How does an antibody hold a mostly helical surface where leucines and methionines lie beside lysines, glutamates and amides? This site on a dehydrogenase asks a binder to cover nonpolar side chains while leaving their polar neighbors with partners or water.

Target sequence: MSDMDILAIASLSPNEREAKMGQLFQQLMPLSESEQVAALHNLIKEMAEKANDEQYKNLCLTNLKLAAALPDEELKRFLAVRMKASGELPKNLAERDLNLMQESLGEVDAQIRDKITRNMQ

Starting antibody Fv: VH: EVQLVQSGAEVKKPGESLRISCKGSGYTFTDSDIEWVRQMPGKGLEWMGDIYPGDSFITYSPSFQGHVTISADKSISTAYLQWSSLKASDTAMYYCARSSSIGLPPADYWGQGTLVTVSS VL: DIVMTQTPLSLPVTPGEPASISCKSSQSLEKLVFKPASLTWYLQKPGQSPQLLIYWVSNRASGVPDRFSGSGSGTDFTLKISRVEAEDVGVYYCQNEKNLIITFGQGTKLEIK

Here is the predicted structure of the unmutated complex.
Amino acid sequence: MSDMDILAIASLSPNEREAKMGQLFQQLMPLSESEQVAALHNLIKEMAEKANDEQYKNLCLTNLKLAAALPDEELKRFLAVRMKASGELPKNLAERDLNLMQESLGEVDAQIRDKITRNMQ
Amino acid sequence: EVQLVQSGAEVKKPGESLRISCKGSGYTFTDSDIEWVRQMPGKGLEWMGDIYPGDSFITYSPSFQGHVTISADKSISTAYLQWSSLKASDTAMYYCARSSSIGLPPADYWGQGTLVTVSS
Amino acid sequence: DIVMTQTPLSLPVTPGEPASISCKSSQSLEKLVFKPASLTWYLQKPGQSPQLLIYWVSNRASGVPDRFSGSGSGTDFTLKISRVEAEDVGVYYCQNEKNLIITFGQGTKLEIK
């Protein structure tokens, strides 16, 4: 999981980025909740510290697309873990992450946005 | 176990300088903000500002900007609050707290407080 | 800056009875899909540091009894204690964070009468 360079992934073509991030999802999903939070915390911290806004949004858009492909119950669990990982970041990094996630939600296809939104409850 | 341990009580005179400390343990110090909160005798809580030790990003309350300095030494997991010239009105209890900013517990662990008494 | 106004400032209660504390913000606190309303409640027991009770309006912190509940939206928020116990005495503060600035309410002193 942690051996991949998240910034390099952000710069790939959309199809290549989706494939690489899909592999990260597959590695993440069998972990315990605490292990998932720790892994995502480290990835998001690196993104928030080092990625420019374009790289960050590329990752957010791809993340939302892949997450929306999950069944509703798995998506709810992932979203809870994702929010916990972001909320445990330092204040300015958490604000950046959540702002860019929120902006990205406005830019995805309506079907993705609807799926994510109904599973955030 | 997450702990924040603050330096001991201080008795000072107006015009003196002071630096108080807050040492974090049981977590990765550079991963969370440290908040400073003042409580004057018999009064409520006032946020003074915070620091993210990972990159030394500091935010001050407008009420405290220019009146105190917040800093950290990440090599010893310690945050600092300091005055160059104390006033009698600085007499208060000062708390540090660890927090994450957006919607998770912003101050889930608090130090024990440092009482600062400034009198002539 | 957002101003957080608490009422009442003093709240004498009889043990076993409910208590309710209001917190009003000077601006509406937004709730977006990825940005929950940043409304937090703390309790400071006599002689102690503050302790977290409720975050994101209604989420109880770990170890907080379920007799504590938070609710509200927009500018109006409420902390409720369904049955006050002697250990609940102290000062309750609401808190908001917006644009990296943190603001506390004035506090509500809950005491047993």
């Amino acid at each position: 999981m942690s051996d991949m360079d998240i910034l390099a992934i952000a710069s790939l073509s959309p199809n290549e980025r989706e494939a690489k991030m899909g592999q990260l999802f597959q590695q993440l999903m069998p972990l315990s909740e605490s292990e998932q939070v720790a892994a995502l915390h480290n990835l998001i911290k690196e993104m928030a510290e080092k990625a420019n806004d374009e790289q960050y949004k590329n990752l957010c858009l791809t993340n939302l697309k892949l997450a929306a492909a999950l069944p509703d119950e798995e998506l709810k669990r992932f979203l809870a873990v994702r929010m916990k990982a972001s909320g445990e970041l330092p204040k300015n990094l958490a604000e950046r992450d959540l702002n860019l996630m929120q902006e990205s939600l406005g830019e995805v296809d309506a079907q993705i946005r609807d799926k994510i939104t109904r599973n955030m409850q | 176990e997450v702990q924040l341990v603050q330096s001991g009580a201080e008795v000072k005179k107006p015009g003196e300088s002071l630096r108080i400390s807050c040492k974090g343990s049981g977590y990765t110090f550079t991963d969370s903000d440290i908040e400073w909160v003042r409580q004057m005798p018999g009064k409520g809580l006032e946020w003074m500002g915070d620091i993210y030790p990972g990159d030394s990003f500091i935010t001050y309350s407008p009420s405290f900007q220019g009146h105190v300095t917040i800093s950290a030494d990440k090599s010893i997991s310690t945050a600092y609050l300091q005055w160059s010239s104390l006033k009698a009105s600085d007499t208060a209890m000062y708390y540090c707290a660890r927090s994450s900013s957006i919607g998770l517990p912003p101050a889930d662990y608090w130090g024990q407080g440092t009482l600062v008494t400034v009198s002539s | 800056d957002i101003v957080m106004t608490q009422t009442p400032l003093s709240l004498p209660v009889t043990p076993g009875e409910p208590a309710s504390i209001s917190c009003k913000s000077s601006q509406s606190l937004e709730k977006l899909v990825f940005k929950p309303a940043s409304l937090t409640w703390y309790l400071q027991k006599p002689g102690q540091s503050p302790q977290l009770l409720i975050y994101w309006v209604s989420n109880r912190a770990s170890g907080v009894p379920d007799r504590f509940s938070g609710s509200g939206s927009g500018t109006d928020f409420t902390l409720k204690i369904s049955r006050v116990e002697a250990e609940d005495v102290g000062v309750y503060y609401c808190q908001n964070e917006k644009n990296l600035i943190i603001t506390f309410g004035q506090g509500t002193k809950l005491e047993i009468k």

All structures and binding effects described here come from computation, not experiment. Numbering runs sequentially along each chain. Antibody residues are marked heavy or light, and unmarked residues belong to the target.

At the start, heavy Asp50 and light Glu97 form salt bridges with Lys91, while light Phe34 sits in a largely hydrophobic pocket. Each step is compared with the baseline, the best design so far.

## Step 1: heavy 103 and 104

With heavy Gly103→Leu and Leu104→Tyr in CDR-H3, predicted affinity is much higher. The glycine has no stable contact, whereas its replacement reaches Met83, Gly87 and Leu98. The tyrosine rests on Gly87 and Glu88, where the old leucine only grazes Gly87. Broader coverage of the helices may explain the gain, though neither substitution is isolated. Both enter the baseline.

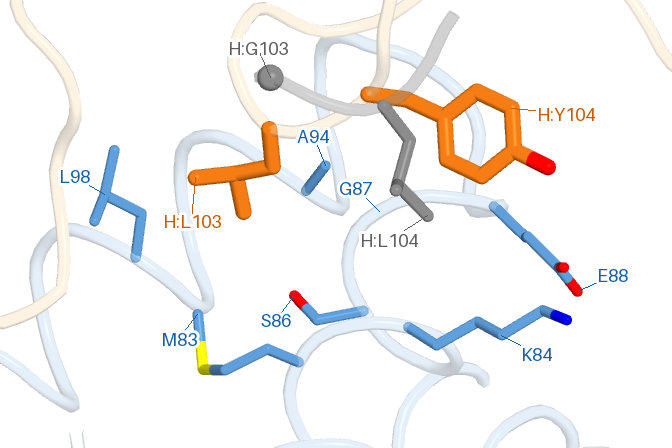
Heavy Gly103→Leu and Leu104→Tyr near Met83, Gly87, Glu88 and Leu98, with old side chains gray, new ones orange and target residues blue. Only one of the repeated predictions is pictured each time, with dashes for its possible hydrogen bonds; some don't hold up in repeat predictions, and the text doesn't count them.

## Step 2: heavy 52, light 32

Heavy Tyr52→Met with light Leu32→Asn is computed to be strongly unfavorable. Methionine touches Asn92 instead of Pro90. Asparagine stays against Gln102 and adds a hydrogen bond to the Leu98 backbone, which may not repay the loss of ring packing and nonpolar surface.

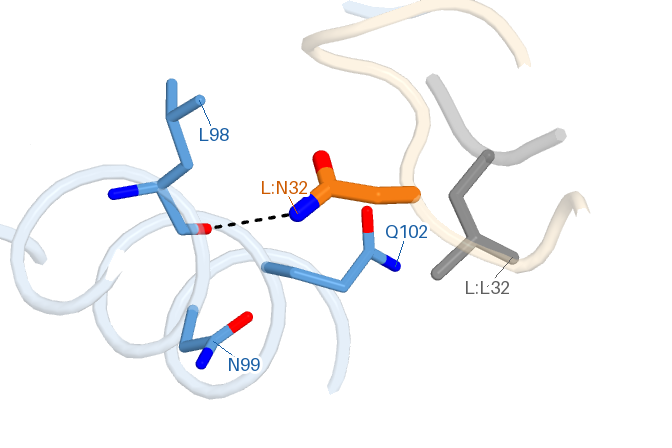
Light Leu32→Asn beside Leu98, Asn99 and Gln102.

## Step 3: heavy 52 and 102

Heavy Tyr52→Lys and Ile102→Ala are expected to reduce affinity sharply. Tyrosine covers Pro90 and isoleucine covers Leu98, but neither replacement holds a lasting contact. Giving up this nonpolar packing is the likely cost.

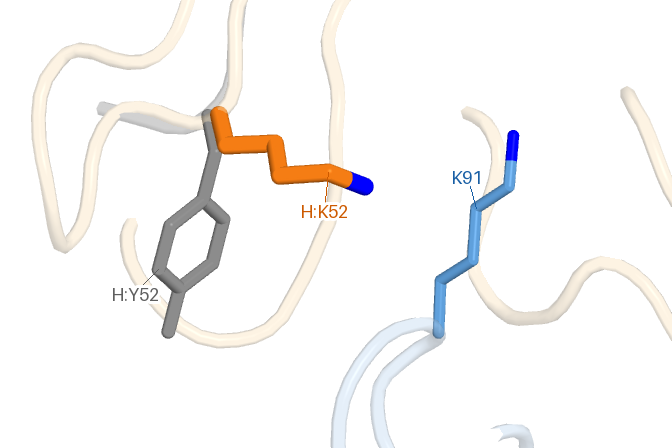
Heavy Tyr52→Lys near Lys91, with the old binder superimposed on the new pose.

## Step 4: heavy 33, light 33

The variant carrying heavy Asp33→Trp and light Val33→His is predicted to bind far worse. In the baseline, aspartate hydrogen-bonds to the Lys91 backbone, and valine lies against Leu105, Thr117 and Met120. The larger rings may not fit, but the variant cannot be placed reliably enough to tell.

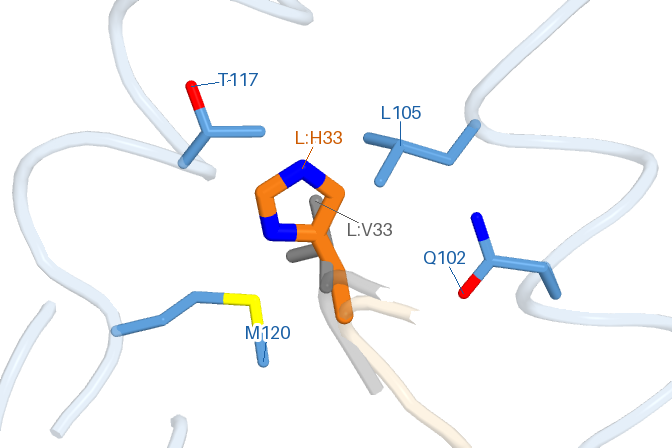
Light Val33→His with Leu105, Thr117 and Met120.

## Step 5: light 34 and 100

Light Phe34→Pro plus Leu100→Ile is predicted to be very harmful. The phenylalanine sits among Leu64, Met83, Met101, Leu105, Ile116 and Met120, its backbone hydrogen-bonded to Gln102. The leucine contacts Lys91, Asn92 and Glu95. No dependable binding arrangement emerges, perhaps because proline cannot fill the pocket and constrains the loop.

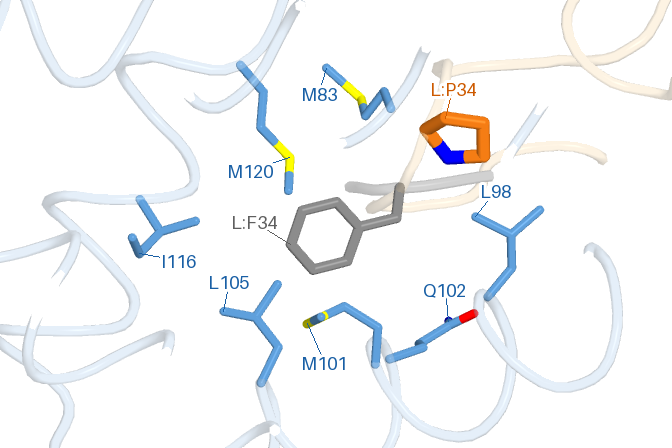
Light Phe34→Pro with Met83, Met101, Leu105 and Ile116.

## Step 6: light 32

Predicted affinity is much lower with light Leu32→Arg alone. Both side chains lie against Gln102, so the contacts offer little explanation. Together with step 2, this suggests a preference for a nonpolar residue here.

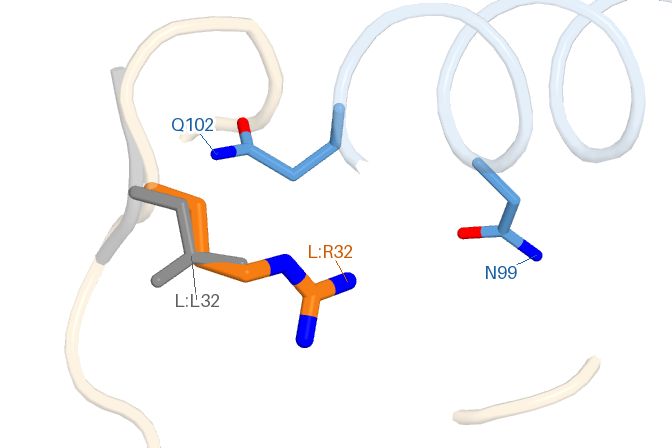
Light Leu32→Arg beside Asn99 and Gln102.

## Step 7: light 34 and 100

Light Phe34→Ile and Leu100→Phe are computed to be highly unfavorable. The modelled complex is too uncertain to show what replaces the pocket contacts or the packing beside Lys91. Isoleucine is hydrophobic but may lack the ring's reach, although either substitution could be responsible.

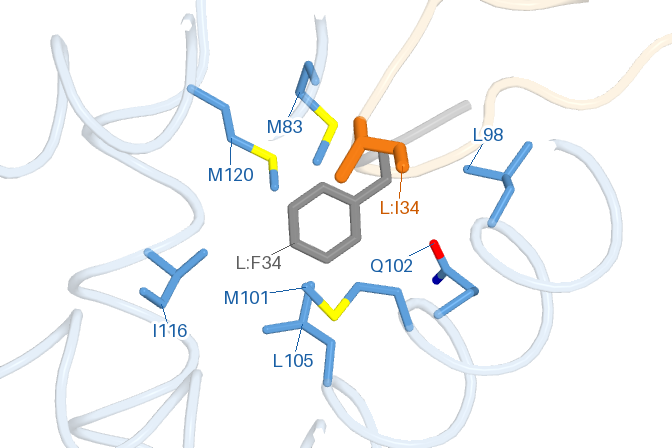
Light Phe34→Ile with Met83, Met101, Leu105 and Met120.

## Step 8: heavy 50 and 103

With heavy Asp50→Trp and Leu103→Phe, the antibody is predicted to bind much worse. Tryptophan touches Lys91 and Asn92 but cannot supply the aspartate's salt bridge. Phenylalanine keeps Leu98 while losing Met83 and Gly87. Lost charge pairing and poorer fit may both contribute.

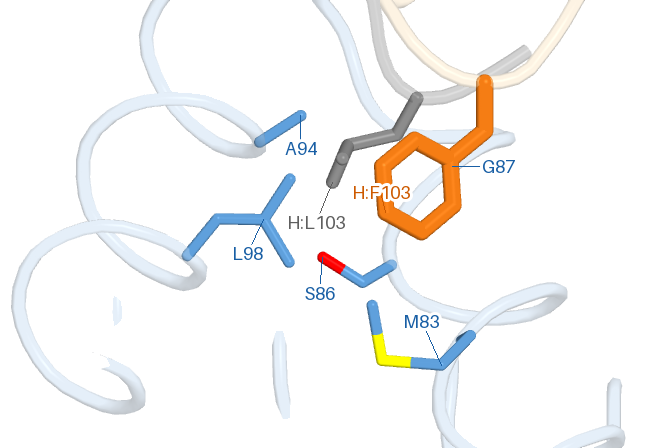
Heavy Leu103→Phe near Met83, Gly87 and Leu98.

## Step 9: heavy 99

Heavy Ser99→Phe is expected to reduce affinity greatly. Serine just brushes Lys91, whereas phenylalanine finds no consistent target partner, and heavy Tyr104 loses Glu88. The added bulk may disturb the shape of CDR-H3.

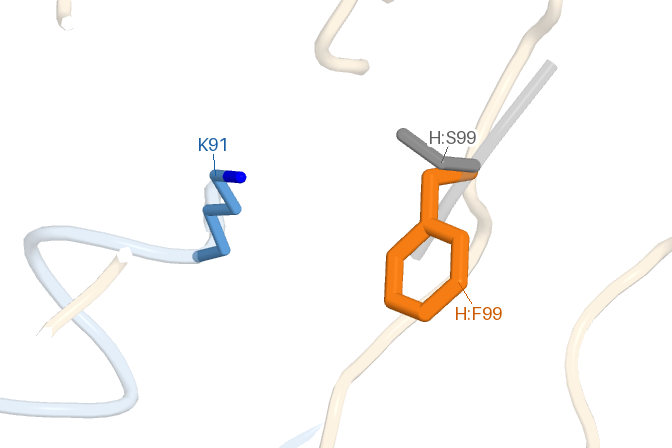
Heavy Ser99→Phe near Lys91.

## Step 10: heavy 57, light 34

Combining heavy Phe57→Val with light Phe34→Gly is predicted to be severely harmful. One ring is taken from Asn92 and the other from the hydrophobic pocket, and no trustworthy placement results. An emptied pocket is a plausible cause, though the pairing leaves it unproven.

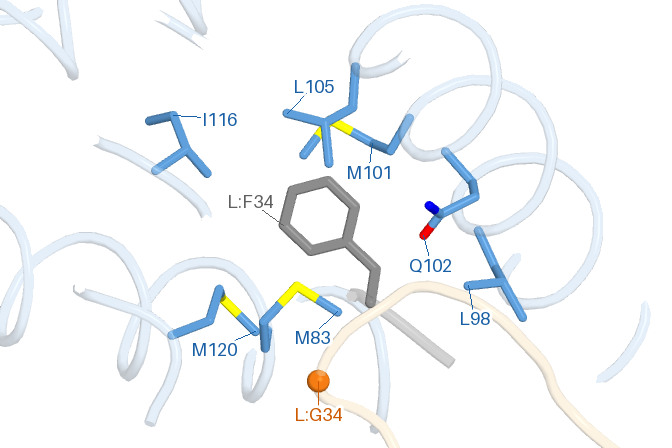
Light Phe34→Gly near Met83, Met101 and Met120, with the variant superimposed on the earlier pose.

## Step 11: light 100

On its own, light Leu100→Phe is computed to be strongly unfavorable. The ring retains Asn92 and Glu95 but loses the leucine's contact with Lys91, suggesting a poorer fit beside that lysine. The outcome of step 7 therefore cannot be assigned to light Ile34 alone.

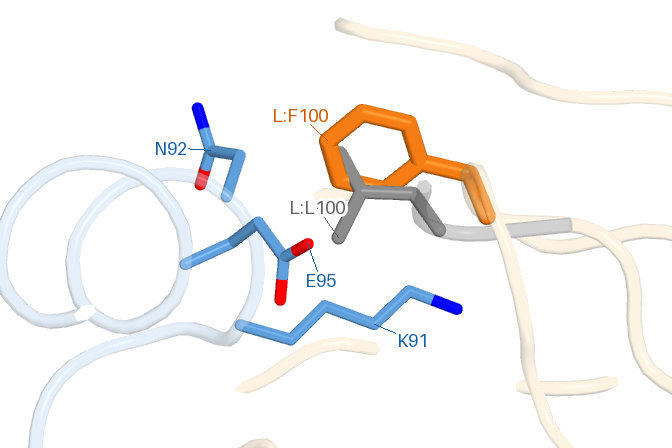
Light Leu100→Phe beside Lys91, Asn92 and Glu95.

## Step 12: light 37

Light Ala37→Ile is predicted to be helpful. Neither residue consistently touches the target, so contacts do not explain the gain. The larger side chain might brace CDR-L1, the loop carrying light Phe34. It joins the baseline.

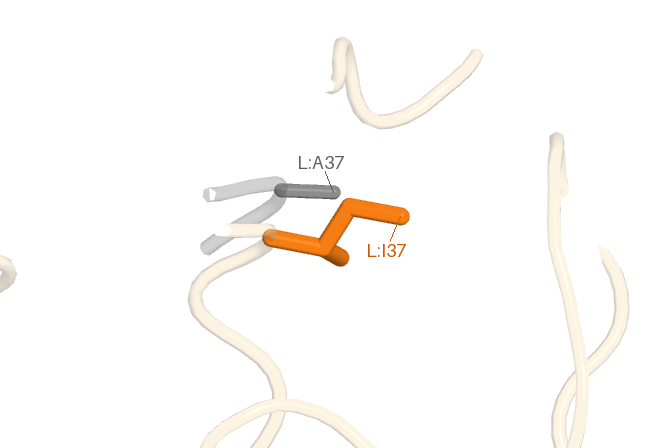
Light Ala37→Ile, with no target residue close enough to draw.

## Step 13: heavy 103 and 104

Heavy Leu103→Ala and Tyr104→Leu are expected to enhance affinity. Alanine keeps Leu98 and releases Met83, while the restored leucine keeps Gly87 and Glu88 and releases Lys84. Elsewhere, light Lys35 gains a salt bridge to Glu95 and light Phe34 regains contact with Leu64. A slimmer CDR-H3 may let the light chain settle more closely. Both substitutions carry forward.

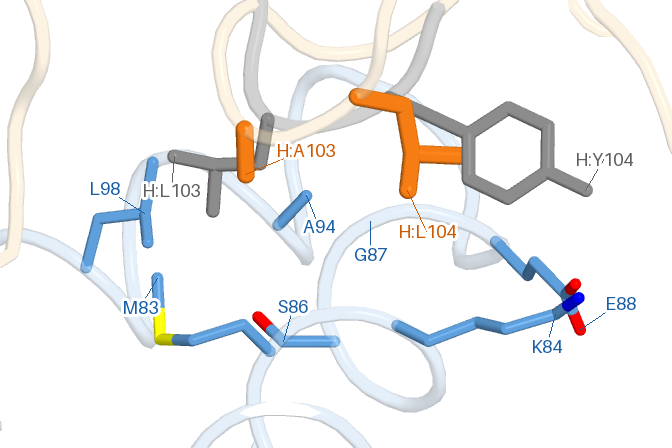
Heavy Leu103→Ala and Tyr104→Leu near Met83, Gly87, Glu88 and Leu98.

## Step 14: heavy 33 and 52

After heavy Asp33→Phe and Tyr52→Arg, predicted affinity is far lower. Phenylalanine adds Pro90 and Asn92 to the Lys91 contact but removes a negative charge there, and heavy Ser99 loses its hydrogen bond to that lysine. Arginine keeps Pro90 yet approaches Lys45. Both changes probably worsen the charge match.

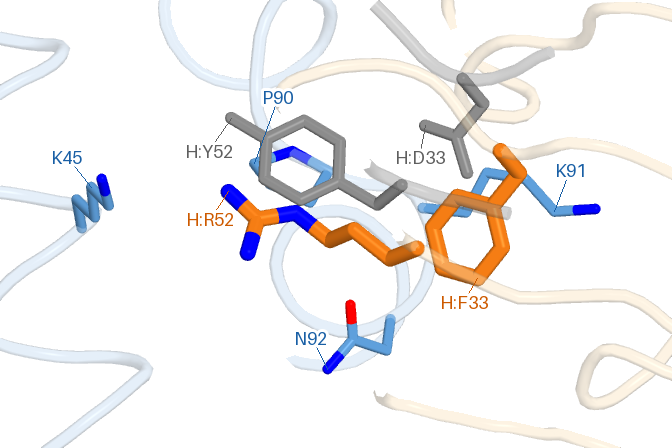
Heavy Asp33→Phe and Tyr52→Arg with Lys45, Pro90, Lys91 and Asn92.

## Step 15: heavy 57 and 102

The design with heavy Phe57→Ser and Ile102→Phe is predicted to bind much worse. Serine scarcely reaches Asn92, where the old ring rests. The new phenylalanine keeps Leu98 and adds Glu95, but light Lys35 loses its salt bridge and heavy Ala103 leaves Leu98, possibly through crowding.

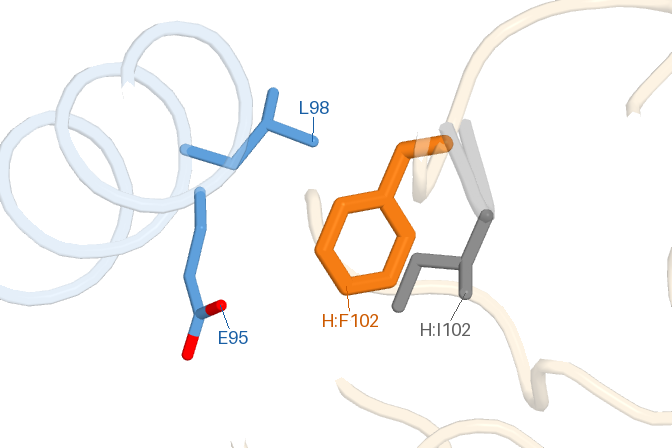
Heavy Ile102→Phe beside Glu95 and Leu98.

## Step 16: heavy 101 and 104

Heavy Ser101→Lys with Leu104→Glu is predicted to be very harmful. Lysine keeps Gly87 and adds a hydrogen bond to the Glu88 backbone. Glutamate, however, trades packing on those residues for likely repulsion from Glu88. Heavy Ile102 and heavy Ala103 also lose Leu98.

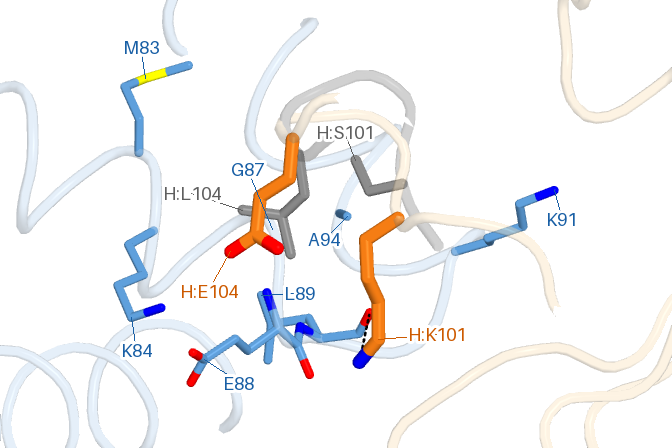
Heavy Ser101→Lys and Leu104→Glu near Gly87, Glu88 and Lys91.

## Step 17: heavy 102, light 35

Heavy Ile102→Pro and light Lys35→Arg are computed to be unfavorable. Proline keeps Leu98 and adds Ala94, while arginine preserves the lysine's contacts with Glu95, Leu98 and Asn99. The cost may be indirect, since heavy Ser99 loses its hydrogen bond to Lys91 and light Phe34 loses Leu64.

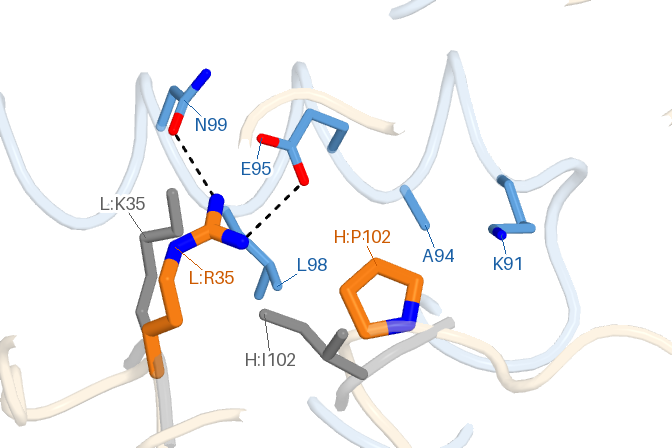
Heavy Ile102→Pro and light Lys35→Arg near Ala94, Glu95, Leu98 and Asn99.

## What the predictions favor

The best design comes from step 13 and is predicted to bind far better than the start, with a confidently modelled interface. Its only net substitutions are heavy Gly103→Ala and light Ala37→Ile.

Final sequence: VH: EVQLVQSGAEVKKPGESLRISCKGSGYTFTDSDIEWVRQMPGKGLEWMGDIYPGDSFITYSPSFQGHVTISADKSISTAYLQWSSLKASDTAMYYCARSSSIALPPADYWGQGTLVTVSS VL: DIVMTQTPLSLPVTPGEPASISCKSSQSLEKLVFKPISLTWYLQKPGQSPQLLIYWVSNRASGVPDRFSGSGSGTDFTLKISRVEAEDVGVYYCQNEKNLIITFGQGTKLEIK

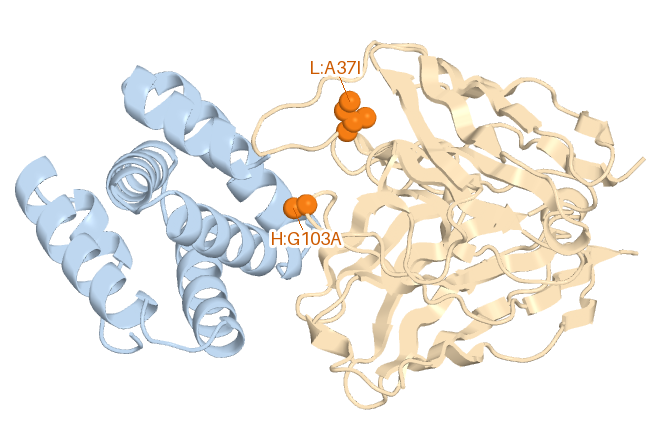
The final complex, with the target pale blue, the binder pale orange and side chains that differ from the start as orange spheres.

The predictions favor two anchors. One is aromatic light Phe34 in the hydrophobic pocket, flanked by aliphatic light Leu32 and light Val33, though the ring is never changed alone. The other surrounds Lys91 with acidic heavy Asp33, heavy Asp50 and light Glu97, small polar heavy Ser99, and aliphatic light Leu100.

Around these, they favor aromatic heavy Tyr52 and heavy Phe57 over Pro90 and Asn92, positive light Lys35 beside Glu95, and isoleucine at light 37. At heavy 102 to 104, aliphatic side chains, small in the middle, suit Leu98, Gly87 and Glu88.

They argue against shrinking the pocket ring, making light 32 polar, adding rings around Lys91, or bringing like charges near Lys45 and Glu88. Extra contacts seem to offer little when they displace established ones.